A binder for this site on a gammaproteobacterial type II toxin of the RelE/ParE family faces a mixed chemical problem. The surface is largely helical, with leucines, alanines and tyrosines interspersed among glutamates, lysines and a histidine. Burying the nonpolar groups is generally favorable, but stripping water from their charged neighbors carries a cost unless the binder offers them suitable partners.

Target sequence: MRIFKTSHFSKWANKEGLSDETLLLAVSEIESGLVDADLGGNVYKKRVATNNRGKSGGSRTLLAYKAGNKAFFVYGFAKNARSNVTQIELKALKALAKELLIYSNKELVNAITYGEIVEVLQND

Starting nanobody (VHH), 125 residues: QVQLVESGGGLVQAGGSLRLSCAASGRTFSLYNTGWFRQAPGKEREFVAAIDSPFGSTYYADSVKGRFTISRDNAKNTVYLQMNSLKPEDTAVYYCAAGLAIPGPTVSEEDYQYWGQGTQVTVSS

The predicted pose of the binder on its target:
């Protein structure tokens, strides 16, 4: 399984203190069918816990595209910032996620090089 | 994997109009938010206007609202900036930029991964 973050998601995750380890666990759970919603088109909604340092009991909602041996984290938000994405936003995110799936290996390398996406490093 | 080429810059008198074009090639243009930035000599590059994908919401810097209009022709993979009521303060190199679509206004340079080489706009008094 190769796991990617869009550049926008990567910046947001760093700001929110969401580690790559948390993302790896989220993908493992999605693979096992443990999702908060199946939004169609291989797009999944997954809630993850925040770190336990703060007073926040809040969670972060992640939108992940997962098909075959690839997963992309494309968007995320805190529960206290918004309750959900709009239908217009979801349609745009589905189109983006679908486009990323059809990238060839060469296109994935180029996307990383040009800063569209970041690959999550994993233990072998 | 998007290449951007600007055109339509030039010299124009204050109060005049220009239309900038940004032709894109490469992957499907409709999956990218597109924007215009400008840089005057000795100044930092600043946001001018953006149009998001796929629904075409538009965003403008306060300094250009009501004077500039961004639009998109997906069939031609081209984004336009119609600049009306031009002022000497609008003199700058104008850059087209593209970034993977995200929800919300894309007003920061960080939101864009691809940039054109720029086209000069000079507004004489």
């Amino acid at each position: 399984m190769r796991i990617f973050k869009t550049s926008h998601f990567s910046k947001w995750a760093n700001k929110e203190g969401l580690s790559d380890e948390t993302l790896l666990l989220a993908v493992s759970e999605i693979e096992s069918g443990l999702v908060d919603a199946d939004l169609g088109g291989n797009v999944y909604k997954k809630r993850v816990a925040t770190n336990n340092r703060g007073k926040s009991g809040g969670s972060r909602t992640l939108l992940a595209y997962k098909a075959g041996n690839k997963a992309f984290f494309v968007y995320g938000f805190a529960k206290n910032a918004r309750s959900n994405v709009t239908q217009i936003e979801l349609k745009a995110l589905k189109a983006l996620a679908k486009e990323l799936l059809i990238y060839s290996n060469k296109e994935l390398v180029n996307a990383i090089t040009y800063g569209e996406i970041v690959e999550v490093l994993q233990n072998d | 994997q998007v290449q951007l080429v600007e055109s339509g810059g030039g010299l124009v008198q204050a109060g005049g109009s220009l239309r900038l074009s940004c032709a894109a090639s490469g992957r499907t243009f409709s999956l990218y938010n597109t924007g215009w930035f400008r840089q005057a000599p000795g100044k930092e590059r600043e946001f001018v206007a953006a149009i998001d994908s796929p629904f075409g919401s538009t965003y403008y810097a306060d300094s250009v609202k009501g004077r500039f209009t961004i639009s998109r022709d997906n069939a031609k993979n081209t984004v336009y900036l119609q600049m009306n009521s031009l002022k000497p303060e609008d003199t700058a190199v104008y850059y087209c930029a593209a970034g993977l679509a995200i929800p919300g206004p894309t007003v920061s340079e960080e939101d864009y991964q691809y940039w054109g080489q720029g086209t000069q706009v000079t507004v004489s008094s």

Every structure and affinity outcome described here was computed, and none was measured. Residues are numbered sequentially along each chain, not by an antibody scheme.

In the starting model, the nanobody's CDR1 lay against target Glu99, Tyr103, Glu107 and Glu116, and CDR2 against target Ile88, Lys91 and Ala92. CDR3 stretched from target Tyr75 and the helix bearing Leu93 and Leu96 to His8, Lys11 and the stretch from Tyr114 to Glu116. All substitutions were in the binder, and each mutant was built on, and compared with, the best design so far.

The first mutant combined p.Ser53Arg in CDR2 with p.Leu100Gly in CDR3, and predicted affinity fell sharply. Binder Ser53 had only grazed target Ala92, while binder Leu100 had rested against target Leu96 and Glu116. The mutant could not be placed reliably, so its contacts were unknown. Glycine removes a hydrophobic side chain and loosens the backbone, while arginine adds bulk and charge; either could have been responsible.

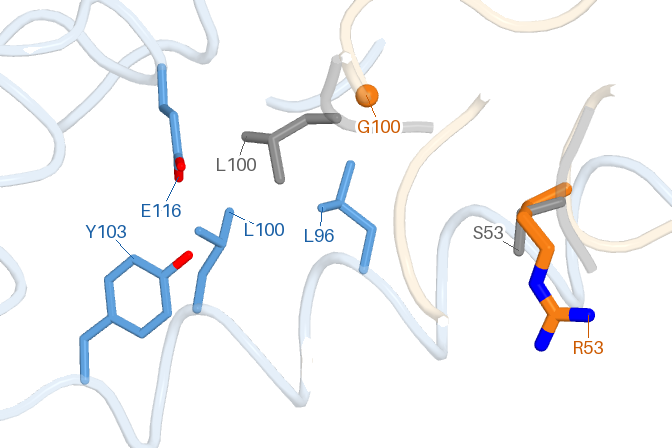
The p.Leu100Gly and p.Ser53Arg mutant laid onto the earlier design's pose, with old side chains in gray, new ones in orange, and target residues including Leu96 and Glu116 in blue. Only one of the repeated predictions is pictured each time, with dashes for its possible hydrogen bonds; only those that persist from model to model count as bonds in the text.

With p.Tyr114Ile alone, predicted affinity decreased. This CDR3 tyrosine had packed against the target's own Tyr114 and Glu116 and hydrogen-bonded to the glutamate. Isoleucine has neither the flat ring nor the hydroxyl, which plausibly explained the loss, although the modelled complex was too uncertain to show new contacts.

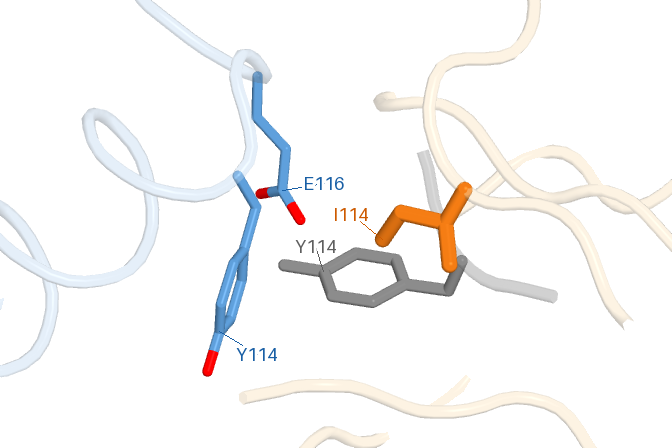
The site of p.Tyr114Ile, with target Tyr114 and Glu116.

Next came p.Pro54Val, p.Pro103Phe and p.Gln113Asn, and predicted affinity rose. In CDR2, Val54 kept the proline's contact with target Ala92. In CDR3, Phe103 met the same target residues as the proline had, Tyr75, Glu89 and Leu93, perhaps filling the space more fully. Binder Asn113 hydrogen-bonded to the backbone of target Gly115, where glutamine had merely packed, and stayed against Glu116. Binder Gln1 and Thr28 also gained contacts with target Tyr103 and Glu99, respectively. No single substitution could be credited, and all three were carried forward.

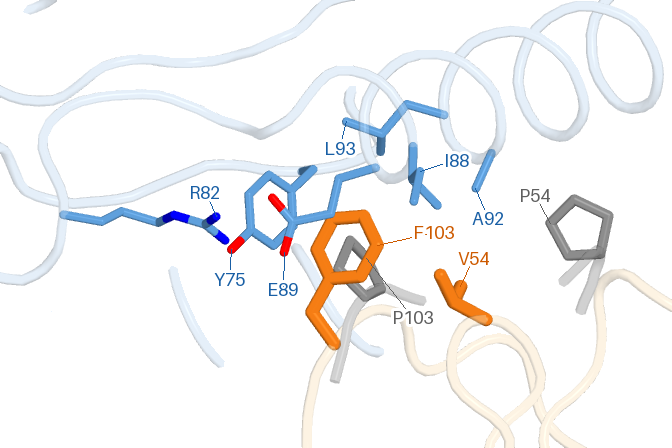
The p.Pro103Phe and p.Pro54Val substitutions among target Tyr75, Glu89, Ala92 and Leu93.

Combining p.Arg27Leu, p.Asp111Leu and p.Tyr114Phe brought a steep fall in predicted affinity. In the best design so far, CDR1 Arg27 formed salt bridges with target Glu99 and Glu107, CDR3 Asp111 formed one with target Lys11, and binder Tyr114 hydrogen-bonded to target Glu116. None of the replacements could supply those polar interactions, a likely reason for the result, but no dependable pose emerged to confirm it.

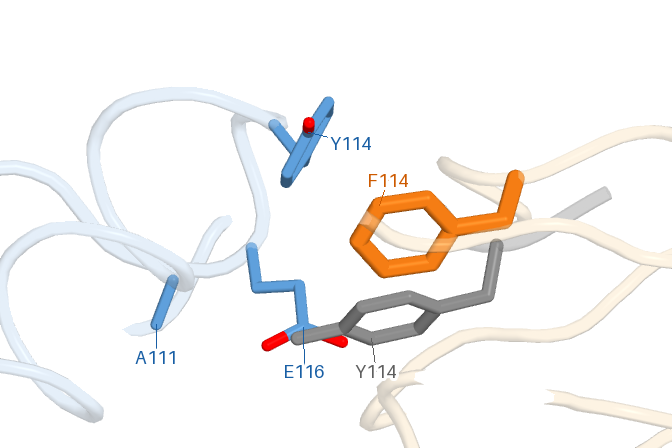
The site of p.Tyr114Phe, with target Ala111, Tyr114 and Glu116.

After p.Thr28Tyr and p.Asn113Glu, predicted affinity decreased greatly. Binder Tyr28 lay against target Glu99, as the threonine had. Binder Glu113 still touched target Glu116 but lacked the hydrogen bond to the Gly115 backbone, and binder Gln1 lost its packing on target Glu107. An added carboxylate beside a glutamate was a probable liability, though the bulk of the tyrosine could also have contributed.

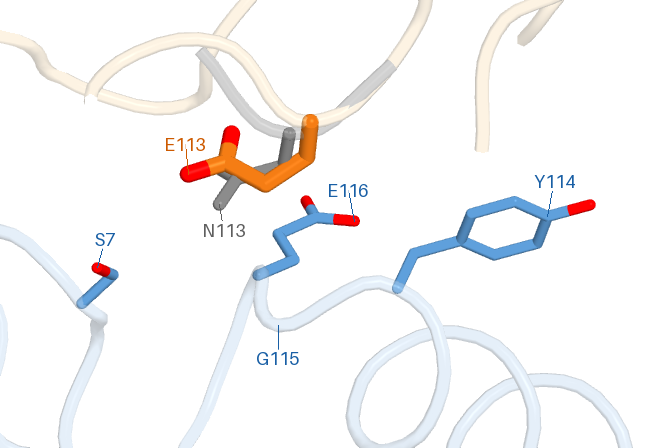
The p.Asn113Glu substitution beside target Tyr114, Gly115 and Glu116.

The single substitution p.Leu100Glu made predicted affinity fall a long way. The glutamate gave up the leucine's contact with target Leu96 and brought its negative charge close to target Glu116, which also lost its hydrogen bond from binder Tyr32. Binder Arg27 replaced Gln1 against target Tyr103. Lost hydrophobic burial together with charge repulsion offered a ready explanation.

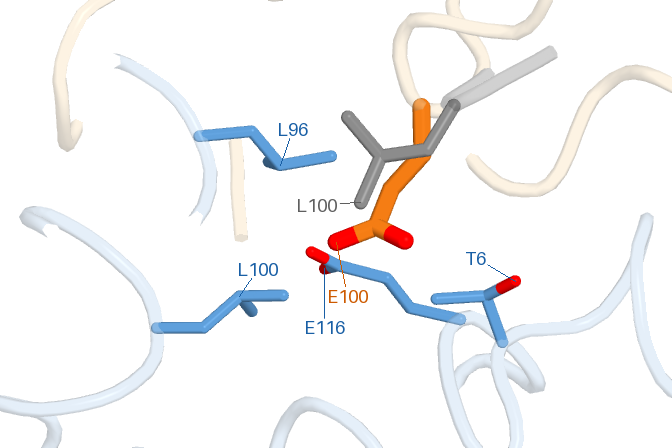
The p.Leu100Glu substitution with target Thr6, Leu96, Leu100 and Glu116.

Predicted affinity decreased when p.Ile102Ser was paired with p.Tyr114Phe. In CDR3, Ile102 had been touching target Leu93 and Leu96, whereas the serine lay against target His8. Binder Phe114 preserved the ring contacts but could not hydrogen-bond to target Glu116. Binder Gln1 also let go of target Glu107 and Tyr103, while binder Arg27 picked up the latter. The missing hydroxyl at 114 and the smaller side chain at 102 were both credible causes.

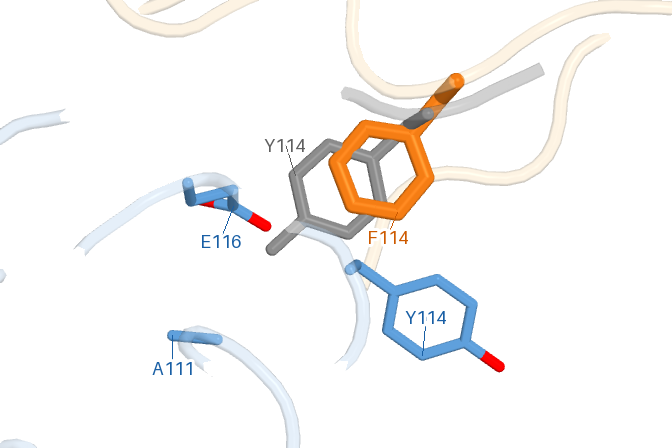
The p.Tyr114Phe substitution near target Ala111, Tyr114 and Glu116.

For p.Phe103Trp with p.Glu110Gln, predicted affinity was essentially unchanged. Binder Trp103 retained the contacts with target Tyr75, Glu89 and Leu93. CDR3 Gln110 lost the glutamate's salt bridge to target Lys11 and found no lasting partner. Unless opposing effects cancelled, the larger ring was tolerated and this salt bridge contributed little. Neither substitution was kept.

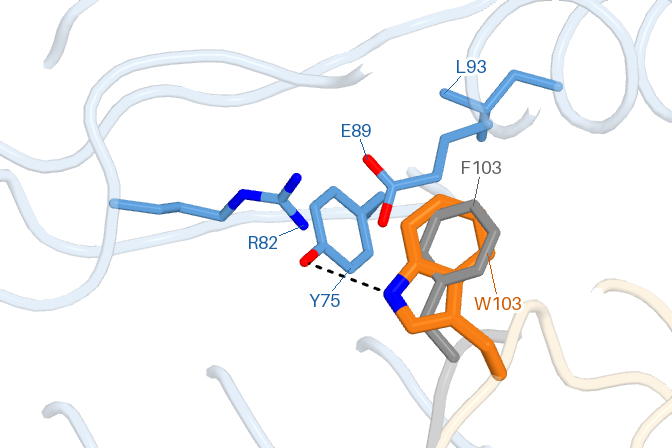
The p.Phe103Trp substitution among target Tyr75, Arg82, Glu89 and Leu93.

Introducing p.Tyr32His and p.Phe103Ala led to a fall in predicted affinity. CDR1 His32 still hydrogen-bonded to target Glu116 but no longer packed against it. Binder Ala103 reached only target Glu89, leaving Tyr75 and Leu93, and binder Gln1 lost its hold on target Tyr103 and Glu107. Both smaller side chains probably buried less surface.

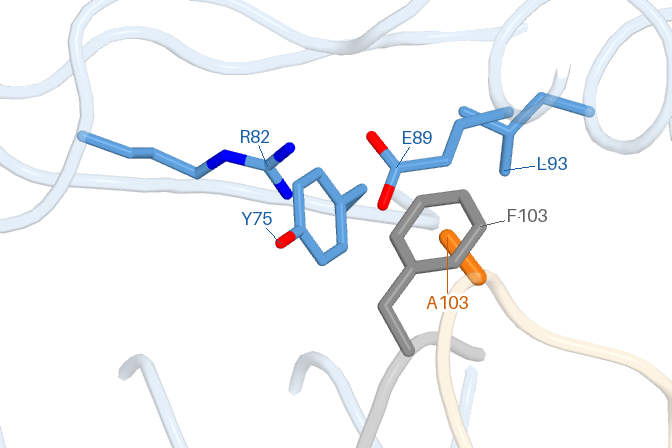
The p.Phe103Ala substitution with target Tyr75, Arg82, Glu89 and Leu93.

In the mutant bearing p.Val54Trp and p.Phe103Val, predicted affinity decreased. Despite its size, binder Trp54 found no partner beyond target Ala92. Binder Val103 touched target Tyr75 and Glu89 but fell short of Leu93, and binder Gln1 left target Tyr103. Added bulk in CDR2 apparently did not make up for bulk removed from CDR3.

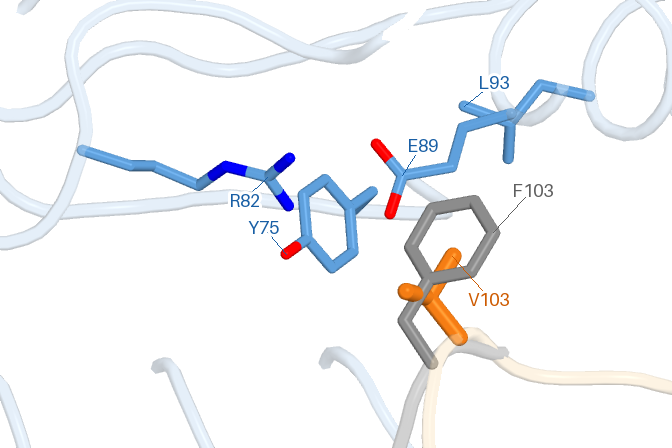
The p.Phe103Val substitution with target Tyr75, Arg82, Glu89 and Leu93.

Three substitutions, p.Val54Ile, p.Phe55Ala and p.Phe103Leu, were then made together, and predicted affinity fell. Binder Ile54 remained on target Ala92. CDR2 Phe55 had leaned on target Glu89, but alanine made no consistent contact, and binder Leu103 kept target Tyr75 and Glu89 while missing Leu93. The loss of either ring could have mattered.

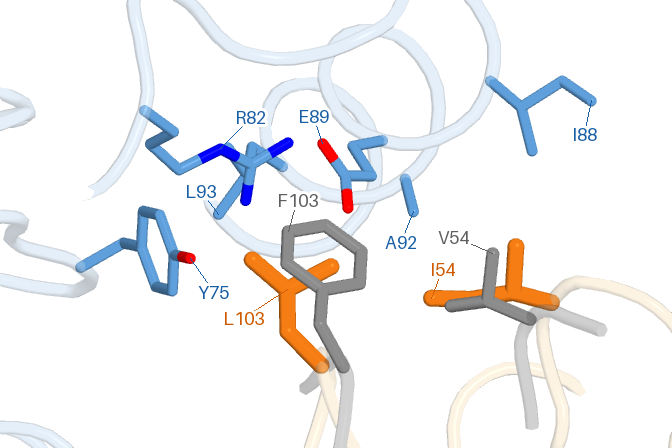
The p.Phe103Leu and p.Val54Ile substitutions among target Tyr75, Glu89, Ala92 and Leu93.

With p.Arg27Ala and p.Ile102Arg, the decrease in predicted affinity was large. Alanine could not maintain the salt bridges from binder Arg27 to target Glu99 and Glu107, and the new arginine replaced an isoleucine that had lain against target Leu93 and Leu96, poor neighbors for a charge. Both explanations remained inferences, as the mutant's position on the target was unresolved.

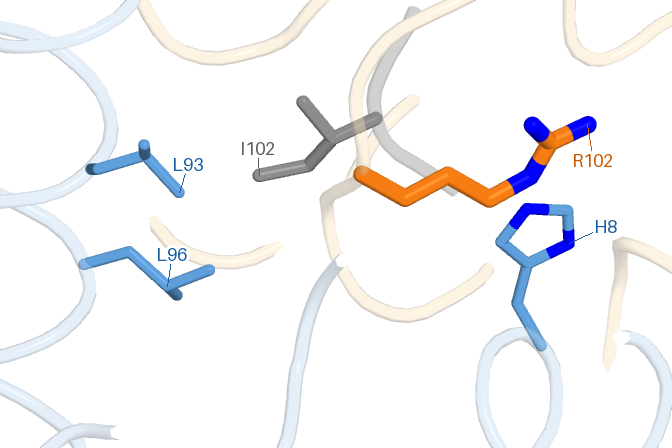
The site of p.Ile102Arg, with target His8, Leu93 and Leu96.

A lone CDR3 substitution, p.Gly99Thr, followed, and predicted affinity increased. The glycine had made no stable contact, whereas the threonine hydrogen-bonded to target His8. Binder Asp111 also began to pack against that histidine and formed a backbone hydrogen bond with it, while binder Gln1 lost its packing on target Tyr103. The gain belonged to this substitution, and might have come from the new bonds or from a less flexible loop. It joined the best design so far.

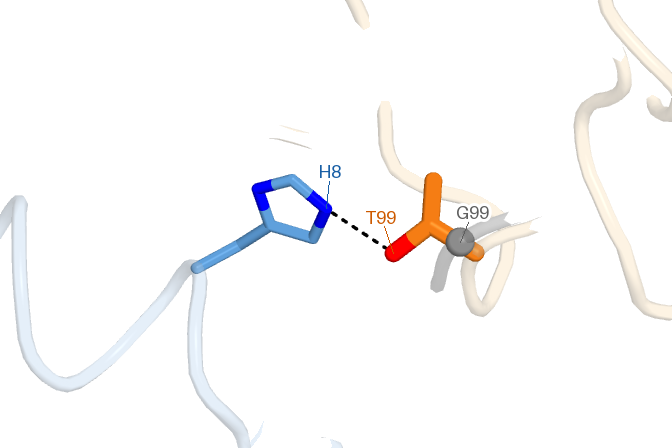
The p.Gly99Thr substitution next to target His8.

When p.Thr28Ala and p.Ile102Thr were added, predicted affinity rose. Binder Ala28 packed against target Glu99, to which the threonine had by then been hydrogen-bonded. Binder Ile102 had come to rest on target His8, and Thr102 did the same. These contacts did not explain the gain, although threonine, branched like isoleucine but more polar, may have suited the histidine. Both substitutions were carried forward.

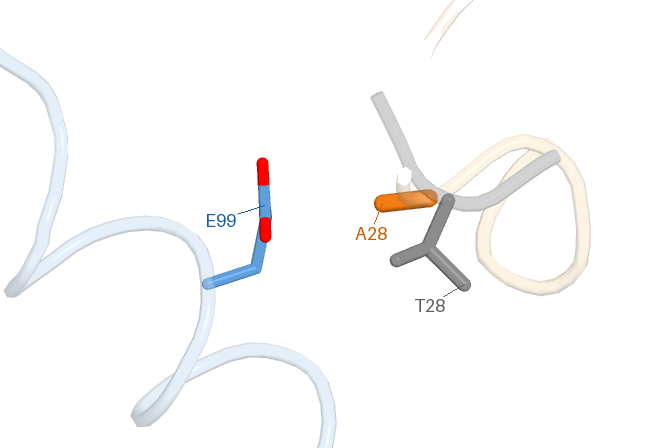
The p.Thr28Ala substitution next to target Glu99.

The pair p.Phe55Tyr and p.Thr106Val left predicted affinity about level. Binder Phe55 now lay on target Ile88; tyrosine kept that contact, packed on target Glu89 and hydrogen-bonded to Thr86 and Glu89. CDR3 residue 106 only brushed target His8 in either form. Other gains included a salt bridge from binder Asp111 to target Lys11. The new polar bonds may only have repaid the cost of displacing water, and the pair was not retained.

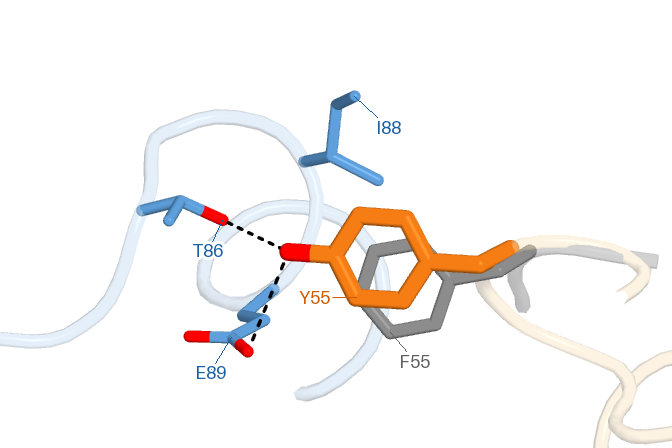
The p.Phe55Tyr substitution with target Thr86, Ile88 and Glu89.

Predicted affinity fell steeply with p.Leu31Lys, p.Phe103Leu and p.Tyr114Asp. CDR1 Lys31 kept the leucine's contacts with target Ala95 and Glu99 but lost Leu96. Binder Asp114 gave up the tyrosine's packing and hydrogen bond and set a negative charge near target Glu116. Binder Gln1 shifted from target Tyr103, Glu107 and Asn110 toward Tyr114. Here binder Leu103 preserved all the phenylalanine's partners, so the charged replacements seemed the likelier causes.

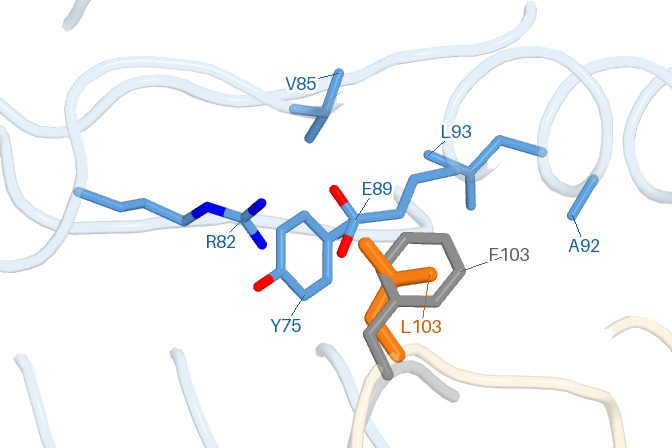
The p.Phe103Leu substitution among target Tyr75, Glu89, Ala92 and Leu93.

With p.Ala28Ser, p.Phe55Tyr and p.Thr99Val, predicted affinity held roughly steady. Binder Ser28 added a hydrogen bond to target Glu99, Tyr55 again bonded to target Thr86 and Glu89, and Asn113 gained a bond to the backbone of target Tyr114. Binder Val99 lost the bond to target His8. Either the gains offset that loss, or a branched side chain at 99 mattered more than its hydroxyl. The best design so far stayed as it was.

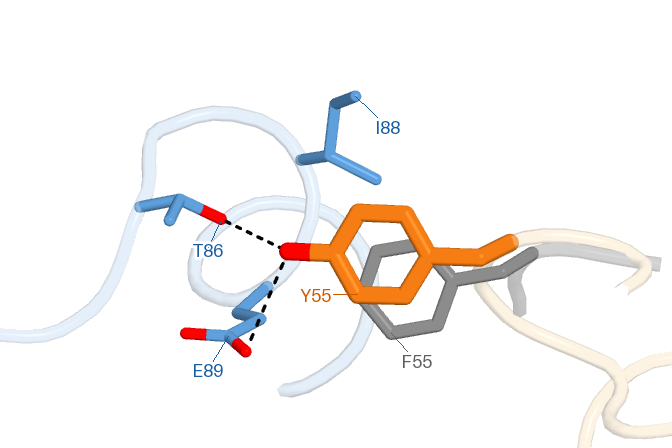
The p.Phe55Tyr substitution beside target Thr86, Ile88 and Glu89.

The best design overall carried p.Thr28Ala, p.Pro54Val, p.Gly99Thr, p.Ile102Thr, p.Pro103Phe and p.Gln113Asn. Its predicted affinity had risen far above that of the starting nanobody, and its interface was modelled with confidence.

Final sequence: QVQLVESGGGLVQAGGSLRLSCAASGRAFSLYNTGWFRQAPGKEREFVAAIDSVFGSTYYADSVKGRFTISRDNAKNTVYLQMNSLKPEDTAVYYCAATLATFGPTVSEEDYNYWGQGTQVTVSS

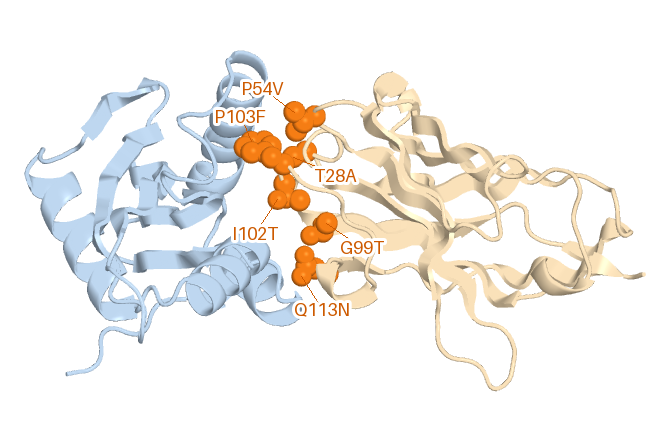
The whole final complex, with the target in pale blue, the binder in pale orange, and side chains that differ from the start as orange spheres.

Against this target, the predictions favored nonpolar side chains on the helical face: binder Leu100 and Leu31 on target Leu96, Val54 on target Ala92, and aromatic rings at binder 103, against target Tyr75, Glu89 and Leu93, and at 55, against target Ile88. Around that face they favored partners for the acidic residues, with binder Arg27 bridging target Glu99 and Glu107, and binder Tyr32 and Tyr114 hydrogen-bonding to target Glu116. The best design also placed threonines at binder 99 and 102 beside target His8, alanine at 28, and asparagine at 113 on the target Gly115 backbone. Single substitutions isolated only the preferences at 99, 100 and 114; the rest were inferred from combinations.

The clearest thing to avoid was negative charge near target Glu116, since every mutant with an acidic residue at binder 100, 113 or 114 fell sharply in predicted affinity. The predictions also argued against removing binder Arg27, replacing binder Tyr114 or shrinking binder Phe103, and extra hydrogen bonds from binder 55 brought no evident benefit.